# Side-chain substitutions at an antibody interface with SdhE

The binding site on the FAD assembly factor SdhE from Methylomagnum ishizawai poses a problem of mixed chemistry. Its helices present leucines and a tryptophan beside acidic, basic and neutral polar groups, while a glycine-rich loop offers mostly backbone. An antibody has to cover nonpolar surface without leaving the neighbouring polar groups deprived of both water and partners. All structures and binding outcomes described here come from computation, and none has been measured.

Target sequence: MLSARQRWLCRRGMRELDLLIGRYLAQGYATAPPAEQRAFQRLLELQDDELWHYLGGGPLPEEAELAALIRKLQNLPPAPA

Starting antibody Fv: VH: EVQLLESGGDLIQPGGSLRLSCAASGVTEKNPVMSWVRQAPGKGLEWVSIIMFADYTYYADSVKGRFTISRDNSKNTLYLQMHSLRAEDTAVYYCARRGSGYEGNVWGKGTTVTVSS VL: DIVMTQSPSFLSASVGDRVTITCRASQGISKYLAWYQQKPGKAPKLLIQAASKLQSGVPSRFSGSGSGTEFTLTISSLQPEDFATYYCQQYSGKGRTFGQGTKVEIK

Predicted starting complex, target first:
């Protein structure tokens, strides 16, 4: 369960990131393993430019659990129009 | 190891249409970041288009409204649909893949598009 | 689109020389800058990304620096195999624009 601050951090400055995070929360977070949930909480602390570049094929973070979550997010189905 | 092979380049008249394909082989990510980059004879590299996570697509100003990037991940194939071709679209077209991290920068050999009257 | 301007467009240097190529962005791109090497008849090869991070297998004589709008590729001791054209590319946002290129000829 996300804290109030963590829920606030789910709102980003980019539409593409907002939609991606919202989809993950709706469909994946509650059933994710504890390690993946912790990785998501760490992902919320990233700046938008950092998250954008991880998702956009830049160098992955060194933390294995955060890197694995980035790969999972990259593979979510195409965004609705 | 990932390999990319472009196809579909041809000689075509101005105003014509053409679809390029880029077939990926080897172990690939499910939704890699893929791009098209072109190089006119004797000229530099010019970014054309990119497809990103969730299939978000973006285009260079010079091709917006005329070109469409797409992919079929079940076939590991990237496409560039080109319409309203102009002489300045004449180039070798490369597809390029950027995998996760430093390791995924792979380019194809290119396919040649020539637009002339 | 963010415009990337390289200088010089062309240079001639001897084996062993220190070579410096600069790249300037029309707006701030943080450190989201890559350098490519292209030899005649070949697809480009990624040398550096994140302005300064050398790719695996790239010789240590290549280095990159800069952030914001000004970036530099340096070859500390030019080798015969470094004859090529070099491109910077920004990837800070949604576009992936290239500089015009710098052709390096070896005397």
């Amino acid at each position: 369960m996300l804290s109030a601050r963590q829920r606030w951090l789910c709102r980003r400055g980019m539409r593409e990131l907002d939609l991606l995070i919202g989809r993950y929360l709706a469909q994946g977070y509650a059933t994710a393993p504890p390690a993946e949930q912790r990785a998501f909480q760490r992902l919320l602390e990233l700046q938008d430019d950092e998250l954008w570049h991880y998702l956009g094929g830049g160098p992955l973070p060194e933390e294995a659990e955060l890197a694995a979550l980035i790969r999972k997010l990259q593979n979510l189905p195409p965004a609705p129009a | 190891e990932v390999q990319l092979l472009e196809s579909g380049g041809d000689l075509i008249q101005p105003g014509g249409s053409l679809r390029l394909s880029c077939a990926a082989s080897g172990v690939t990510e499910k939704n890699p970041v893929m791009s098209w980059v072109r190089q006119a004879p004797g000229k530099g590299l010019e970014w054309v288009s990119i497809i990103m996570f969730a299939d978000y697509t973006y285009y260079a100003d010079s091709v917006k409204g005329r070109f469409t990037i797409s992919r079929d991940n079940s076939k590991n194939t990237l496409y560039l649909q080109m319409h309203s071709l102009r002489a300045e679209d004449t180039a070798v077209y490369y597809c390029a893949r950027r995998g996760s991290g430093y390791e995924g920068n792979v380019w194809g050999k290119g396919t040649t598009v020539t637009v002339s009257s | 689109d963010i415009v990337m301007t390289q200088s010089p467009s062309f240079l001639s240097a001897s084996v062993g020389d220190r070579v410096t190529i600069t790249c300037r962005a029309s707006q701030g791109i943080s450190k989201y800058l890559a350098w490519y090497q292209q030899k005649p008849g070949k697809a480009p090869k990624l040398l550096i990304q994140a302005a300064s991070k050398l790719q695996s297998g790239v010789p240590s004589r290549f280095s990159g620096s800069g952030s914001g709008t000004e970036f530099t590729l340096t070859i500390s001791s030019l080798q015969p195999e470094d004859f090529a054209t070099y491109y910077c590319q920004q990837y800070s946002g949604k576009g992936r624009t290239f500089g015009q290129g710098t052709k390096v000829e070896i005397k």

The prefixes H: and L: mark the antibody's heavy and light chains, and unprefixed residues belong to the target. Numbering is sequential along each chain.

In the starting model, H:F53 in CDR-H2 rests against L20, W52 and L55, with H:M52 and H:Y58 also meeting W52. E16 accepts a hydrogen bond from H:Y58 and forms a salt bridge with L:K94. CDR-H1 reaches R71 and N75, CDR-H3 lies by the glycine-rich loop, and the light chain covers D49 and H53. Each mutant is compared with the parent sequence, meaning the best design up to that point.

## H:Y56F and H:R98Y

Together, H:Y56F and H:R98Y are predicted to be tolerated, without a gain, so the parent sequence stands. Lacking its hydroxyl, the ring at H:56 stays against E16 and exchanges A79 for L19. H:Y98 gives up the arginine's hydrogen bond to the G57 backbone and only grazes G56 and G57. The effects may be small or may cancel.

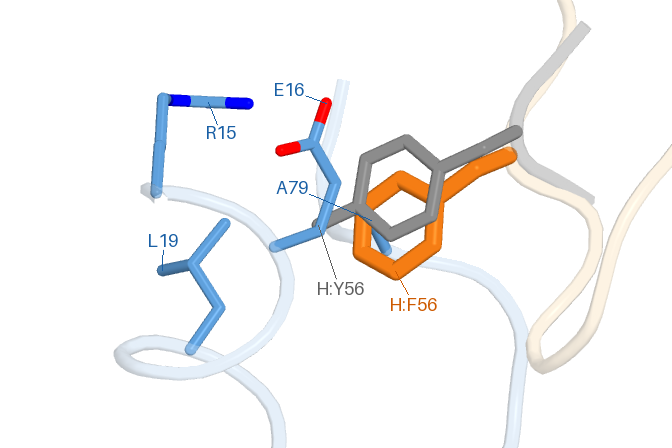
H:Y56F near R15, E16, L19 and A79, with the old side chain gray, the new one orange and target residues blue. These views use one predicted model apiece and draw its polar contacts as dashes; the discussion ignores those that don't recur across predictions.

## H:M52T

H:M52T is predicted to destabilize the complex severely and is discarded. Methionine lies against W52, whereas the short, branched threonine merely brushes E16. Although CDR-H2 gains contacts with R15 and E16, the L:K94 salt bridge and the L:G93 backbone hydrogen bond to W52 disappear. The methionine's reach may help to seat both chains.

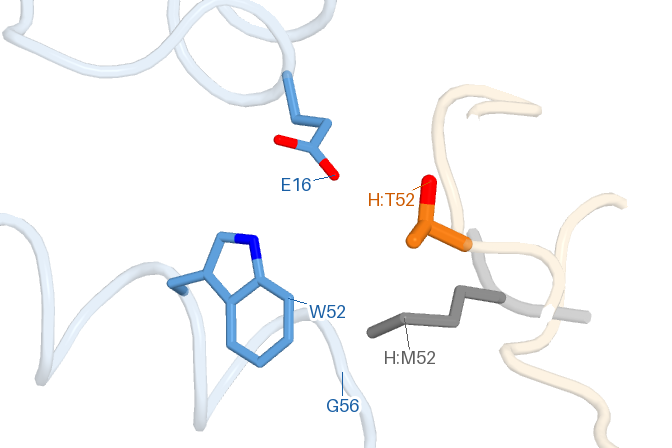
H:M52T with E16, W52 and G56.

## H:D55S

The H:D55S mutant scores far below the parent sequence. The CDR-H2 aspartate, which is retained, sits against P78. The mutant cannot be placed reliably on the target, so its contacts offer no explanation.

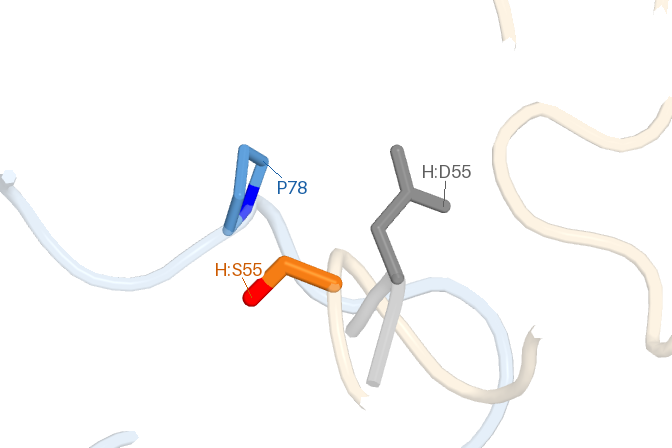
H:D55S with P78.

## H:V33L

With H:V33L, predicted binding is essentially unchanged, and valine stays. Either side chain at this CDR-H1 position rests on G56, where the extra carbon of leucine apparently finds little more to cover.

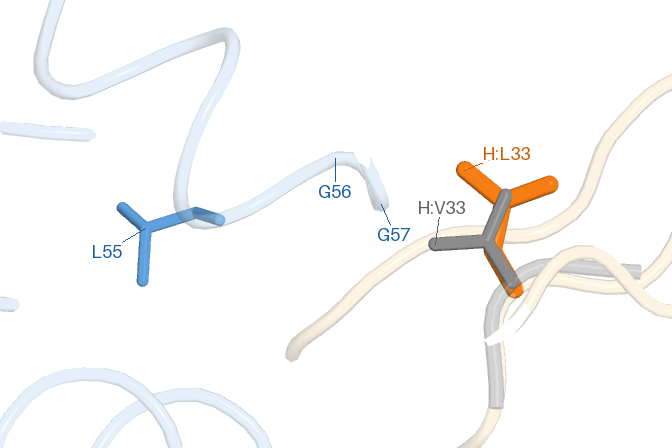
H:V33L beside L55, G56 and G57.

## H:G101Y

H:G101Y scores about level with the parent sequence and is not adopted. The CDR-H3 glycine scarcely reaches L60, while the tyrosine lies against R71. There is room for a ring here, but the added contact brings no evident benefit.

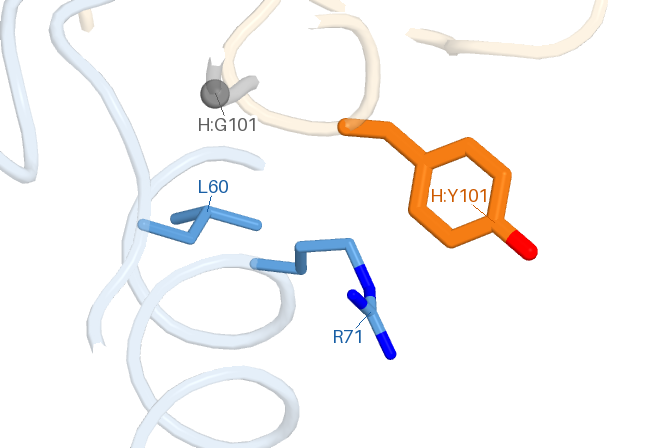
H:G101Y near L60 and R71, with the old binder superimposed on the new pose.

## H:K30G

H:K30G is predicted to strengthen binding and enters the parent sequence. The CDR-H1 lysine leans on N75, which glycine hardly touches, so the contacts do not explain the gain. Greater backbone freedom, or the removal of a positive charge from a loop that faces R71, might contribute.

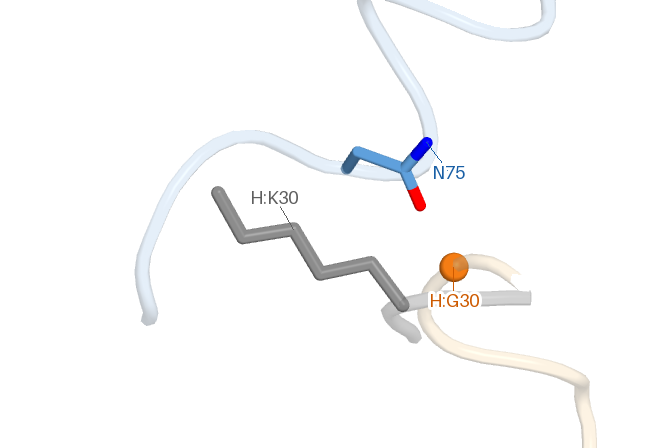
H:K30G beside N75.

## L:K94Y

Predicted binding is sharply reduced by L:K94Y, and lysine is kept. Tyrosine at this CDR-L3 position preserves contact with W52 and adds M14, but cannot replace the salt bridge to E16. H:A54 and H:Y56 also lose their hold on A79. Aromatic surface seems a poor exchange for the charge pair.

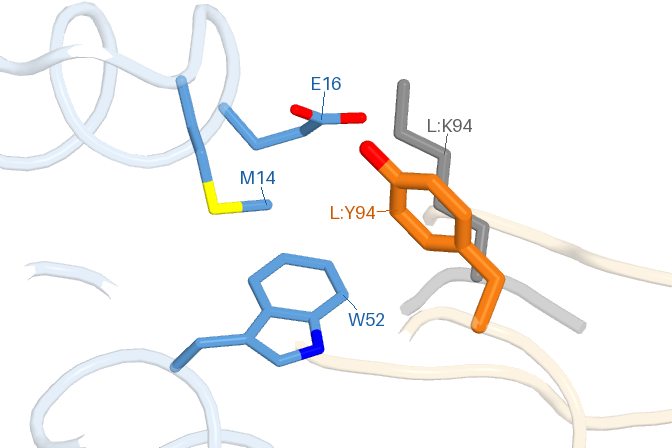
L:K94Y with M14, E16 and W52.

## H:M52P

H:M52P is predicted to be highly damaging and is dropped. Proline loses the methionine's contact with W52 and finds no lasting replacement. The antibody shifts, breaking the backbone hydrogen bonds from H:N31 to N75 and from H:A54 to A79, and parting H:D55 from P78. Proline may distort the loop, and like threonine it lacks the length of methionine.

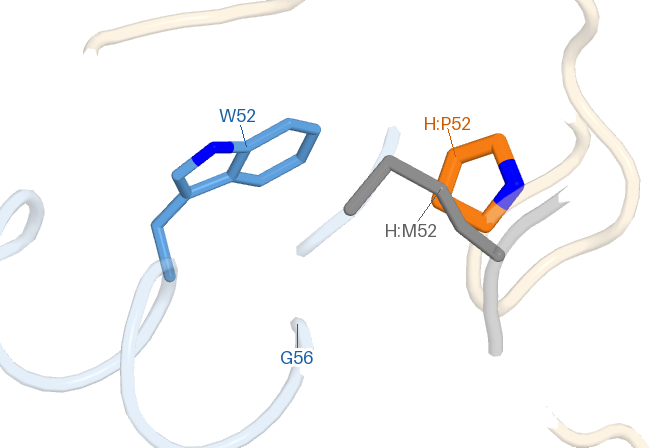
H:M52P with W52 and G56.

## H:Y56K and H:S100E

The combination of H:Y56K and H:S100E is predicted to weaken binding greatly, and neither is kept. H:K56 touches E16 without forming a salt bridge and lacks the tyrosine's contact with A79. H:E100 has no consistent partner, whereas serine meets L60. L:R96 gains a hydrogen bond to the G56 backbone, but H:A54 loses its bond to A79. The penalty cannot be assigned to either substitution alone.

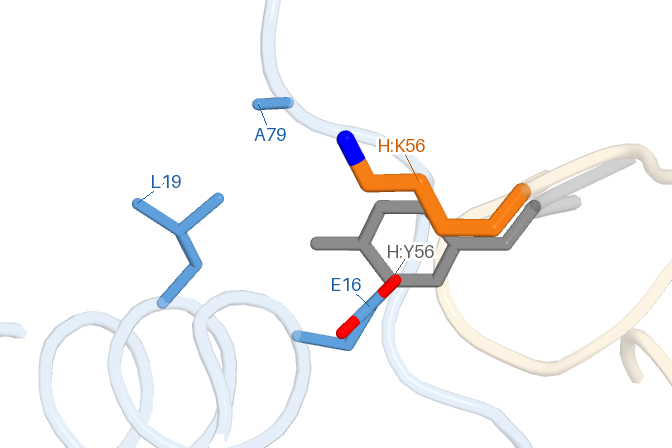
H:Y56K with E16, L19 and A79.

## L:Y91D

L:Y91D is predicted to be advantageous and is carried forward. The CDR-L3 tyrosine lies against H53 and bonds to it through the backbone, while aspartate offers a side-chain hydrogen bond. A compact carboxylate plausibly suits the histidine's NH donor.

The change also spreads. H:F53 reaches Q74, L:Q49 bonds to the G57 backbone and L:A50 meets P59, while the heavy-chain contacts with A79 and the L:S92 backbone bond to H53 are lost. Part of the benefit may come from this rearrangement.

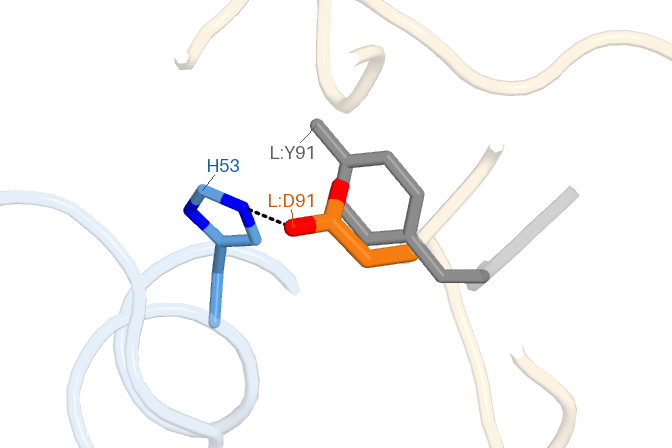
L:Y91D beside H53.

## H:R98Y

On its own, H:R98Y leaves predicted binding about the same and is not adopted. Arginine rests on G57, whereas tyrosine only skims G56 and G57. New interactions of H:M52 and L:R96 with G56 may make up the difference.

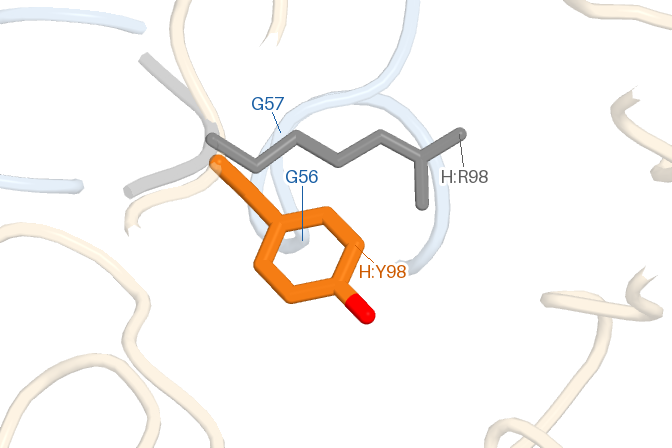
H:R98Y beside G56 and G57.

## H:Y58D

H:Y58D is predicted to destabilize the complex, so tyrosine remains. Its hydrogen bond to E16 and contact with W52 both vanish, and aspartate makes no stable contact. The L:K94 salt bridge, the L:G93 bond to W52 and the H:F53 contact with E16 also go, despite new heavy-chain contacts with W52, G56 and N75. Repulsion from E16 probably compounds the loss of the ring.

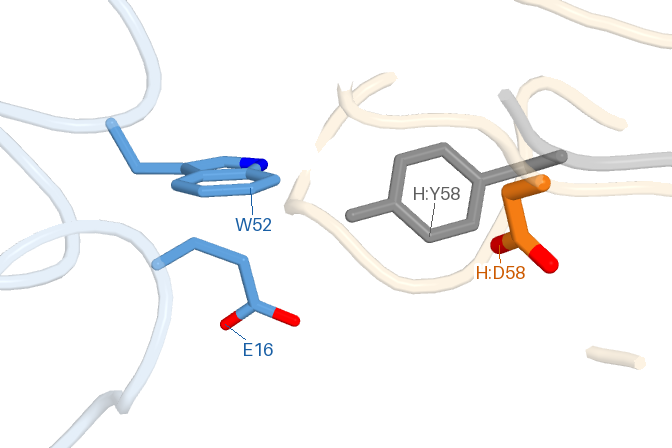
H:Y58D with E16 and W52.

## H:A54L and H:Y56F

Predicted binding is improved by H:A54L with H:Y56F, and both join the parent sequence. Alanine only brushes R23, L76 and P78, but leucine settles among L19, L20 and L76. H:F56 keeps the contact with E16 and adds L19. Elsewhere, H:E29 regains its salt bridge to R71, H:P32 meets Q74 and L:D91 rests against H53, while H:N31 loses its bond to N75.

Burial of the target's leucines is a likely reason for the gain. The neutral result of the earlier mutant containing H:Y56F points toward H:A54L, but that substitution is not tested alone.

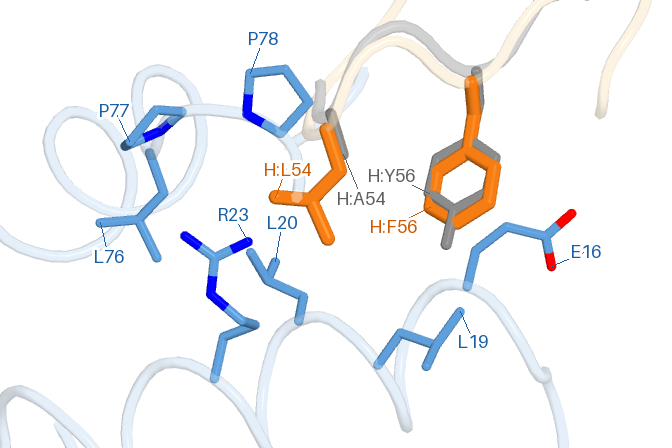
H:A54L and H:Y56F among E16, L19, L20, R23, L76, P77 and P78.

## H:F53Y

H:F53Y is predicted to be tolerated, with no advantage that would displace phenylalanine. The ring keeps its contacts with E16, L20, W52, L55 and Q74, and the hydroxyl adds a hydrogen bond to the E16 backbone. That bond may simply repay the cost of taking the hydroxyl out of water.

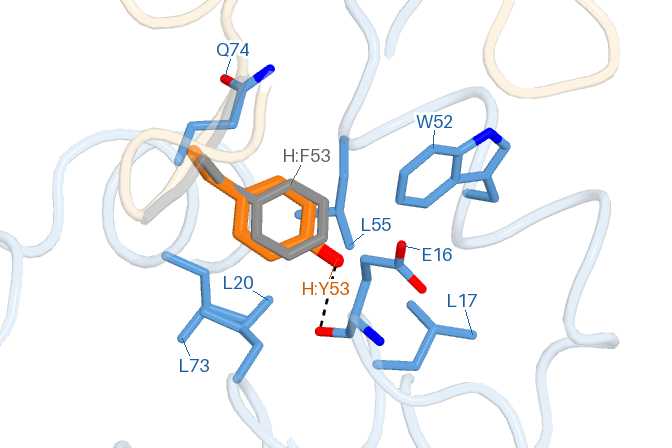
H:F53Y among E16, L20, W52, L55 and Q74.

## L:S30P

The L:S30P mutant scores on a par with the parent sequence, which is retained. Serine and proline alike make only glancing contact with D49, suggesting that this CDR-L1 position is peripheral.

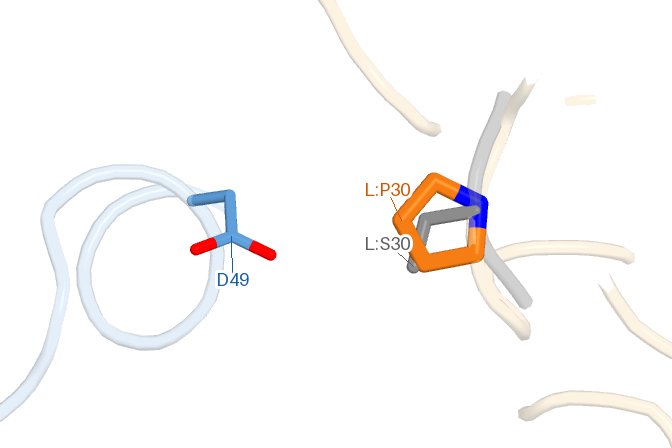
L:S30P near D49.

## L:Q49L

L:Q49L has little effect on predicted binding and is not carried forward. This framework glutamine bonds to the G57 backbone and touches P59. Leucine instead lies along G58 and P59, and L:D91 fits less closely against H53. Nonpolar contact appears roughly to offset these losses.

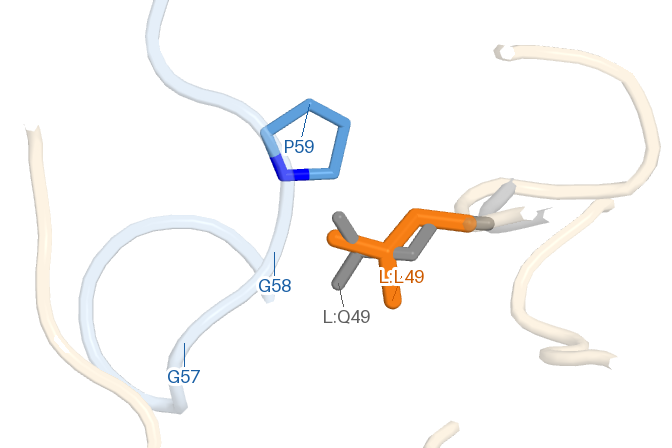
L:Q49L along G57, G58 and P59.

## H:G30S and L:D91Y

Pairing H:G30S with L:D91Y is predicted to weaken binding, and the parent sequence stands. Serine gains backbone and side-chain hydrogen bonds to N75, while tyrosine touches H53 without the aspartate's hydrogen bond. Also lost are the H:E29 salt bridge, the H:F53 contact with Q74 and the L:Q49 bond to G57. The last two appeared with L:Y91D, which casts suspicion on its reversal, although serine may contribute as well.

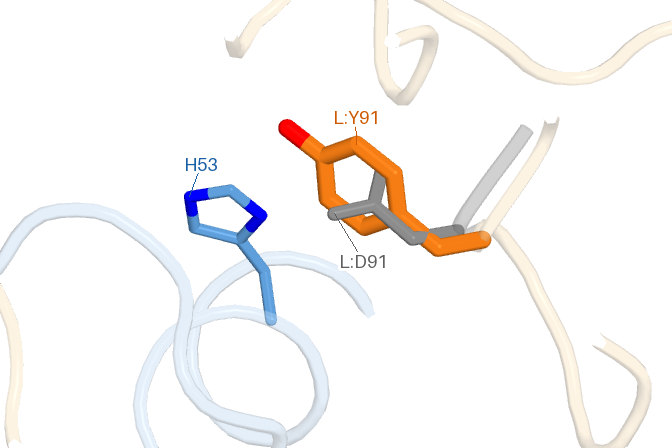
L:D91Y beside H53.

## H:R98A

With H:R98A, predicted binding is nearly unchanged, and arginine stays. Alanine forfeits the hydrogen bond to the G57 backbone and scarcely reaches G56 or G57. As with tyrosine at this position, the result suggests that the arginine's bond adds little net stability.

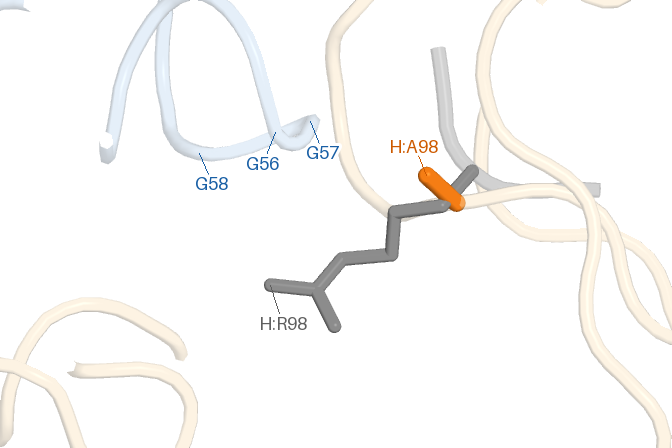
H:R98A with G56, G57 and G58.

## The final design and the preferences of the site

The best design carries H:K30G, H:A54L, H:Y56F and L:Y91D. It scores far above the starting antibody, and its interface is modelled with confidence.

Final sequence: VH: EVQLLESGGDLIQPGGSLRLSCAASGVTEGNPVMSWVRQAPGKGLEWVSIIMFLDFTYYADSVKGRFTISRDNSKNTLYLQMHSLRAEDTAVYYCARRGSGYEGNVWGKGTTVTVSS VL: DIVMTQSPSFLSASVGDRVTITCRASQGISKYLAWYQQKPGKAPKLLIQAASKLQSGVPSRFSGSGSGTEFTLTISSLQPEDFATYYCQQDSGKGRTFGQGTKVEIK

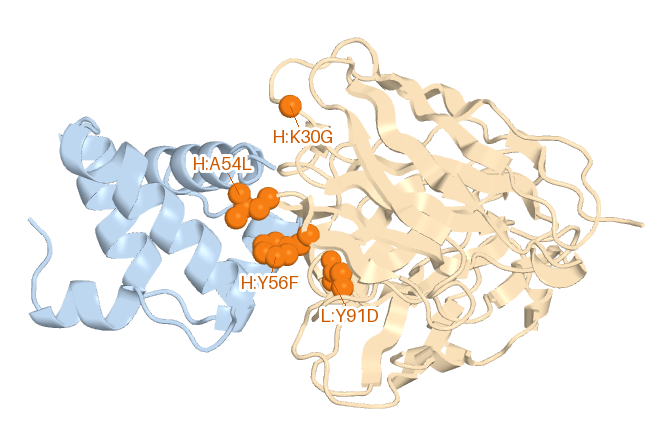
The whole final complex, with SdhE pale blue, the antibody pale orange and side chains that differ from the start as orange spheres.

The predictions favor a nonpolar core in CDR-H2: a long methionine at H:52 against W52, an aromatic ring at H:53, and leucine at H:54 together with phenylalanine at H:56 over the patch formed by L19, L20 and L76. Around this core they favor matched polar partners, with H:Y58 and L:K94 serving E16 and L:D91 serving H53. Glycine at H:30 and aspartate at H:55 are also preferred, for less evident reasons.

Positions H:33, H:98, H:101, L:30 and L:49 accept the substitutions tried without predicted gain, and an added hydrogen bond is no guarantee of improvement. The predictions argue against shortening H:M52, replacing H:D55 with serine, combining H:Y56K with H:S100E, or depriving E16 of its polar partners.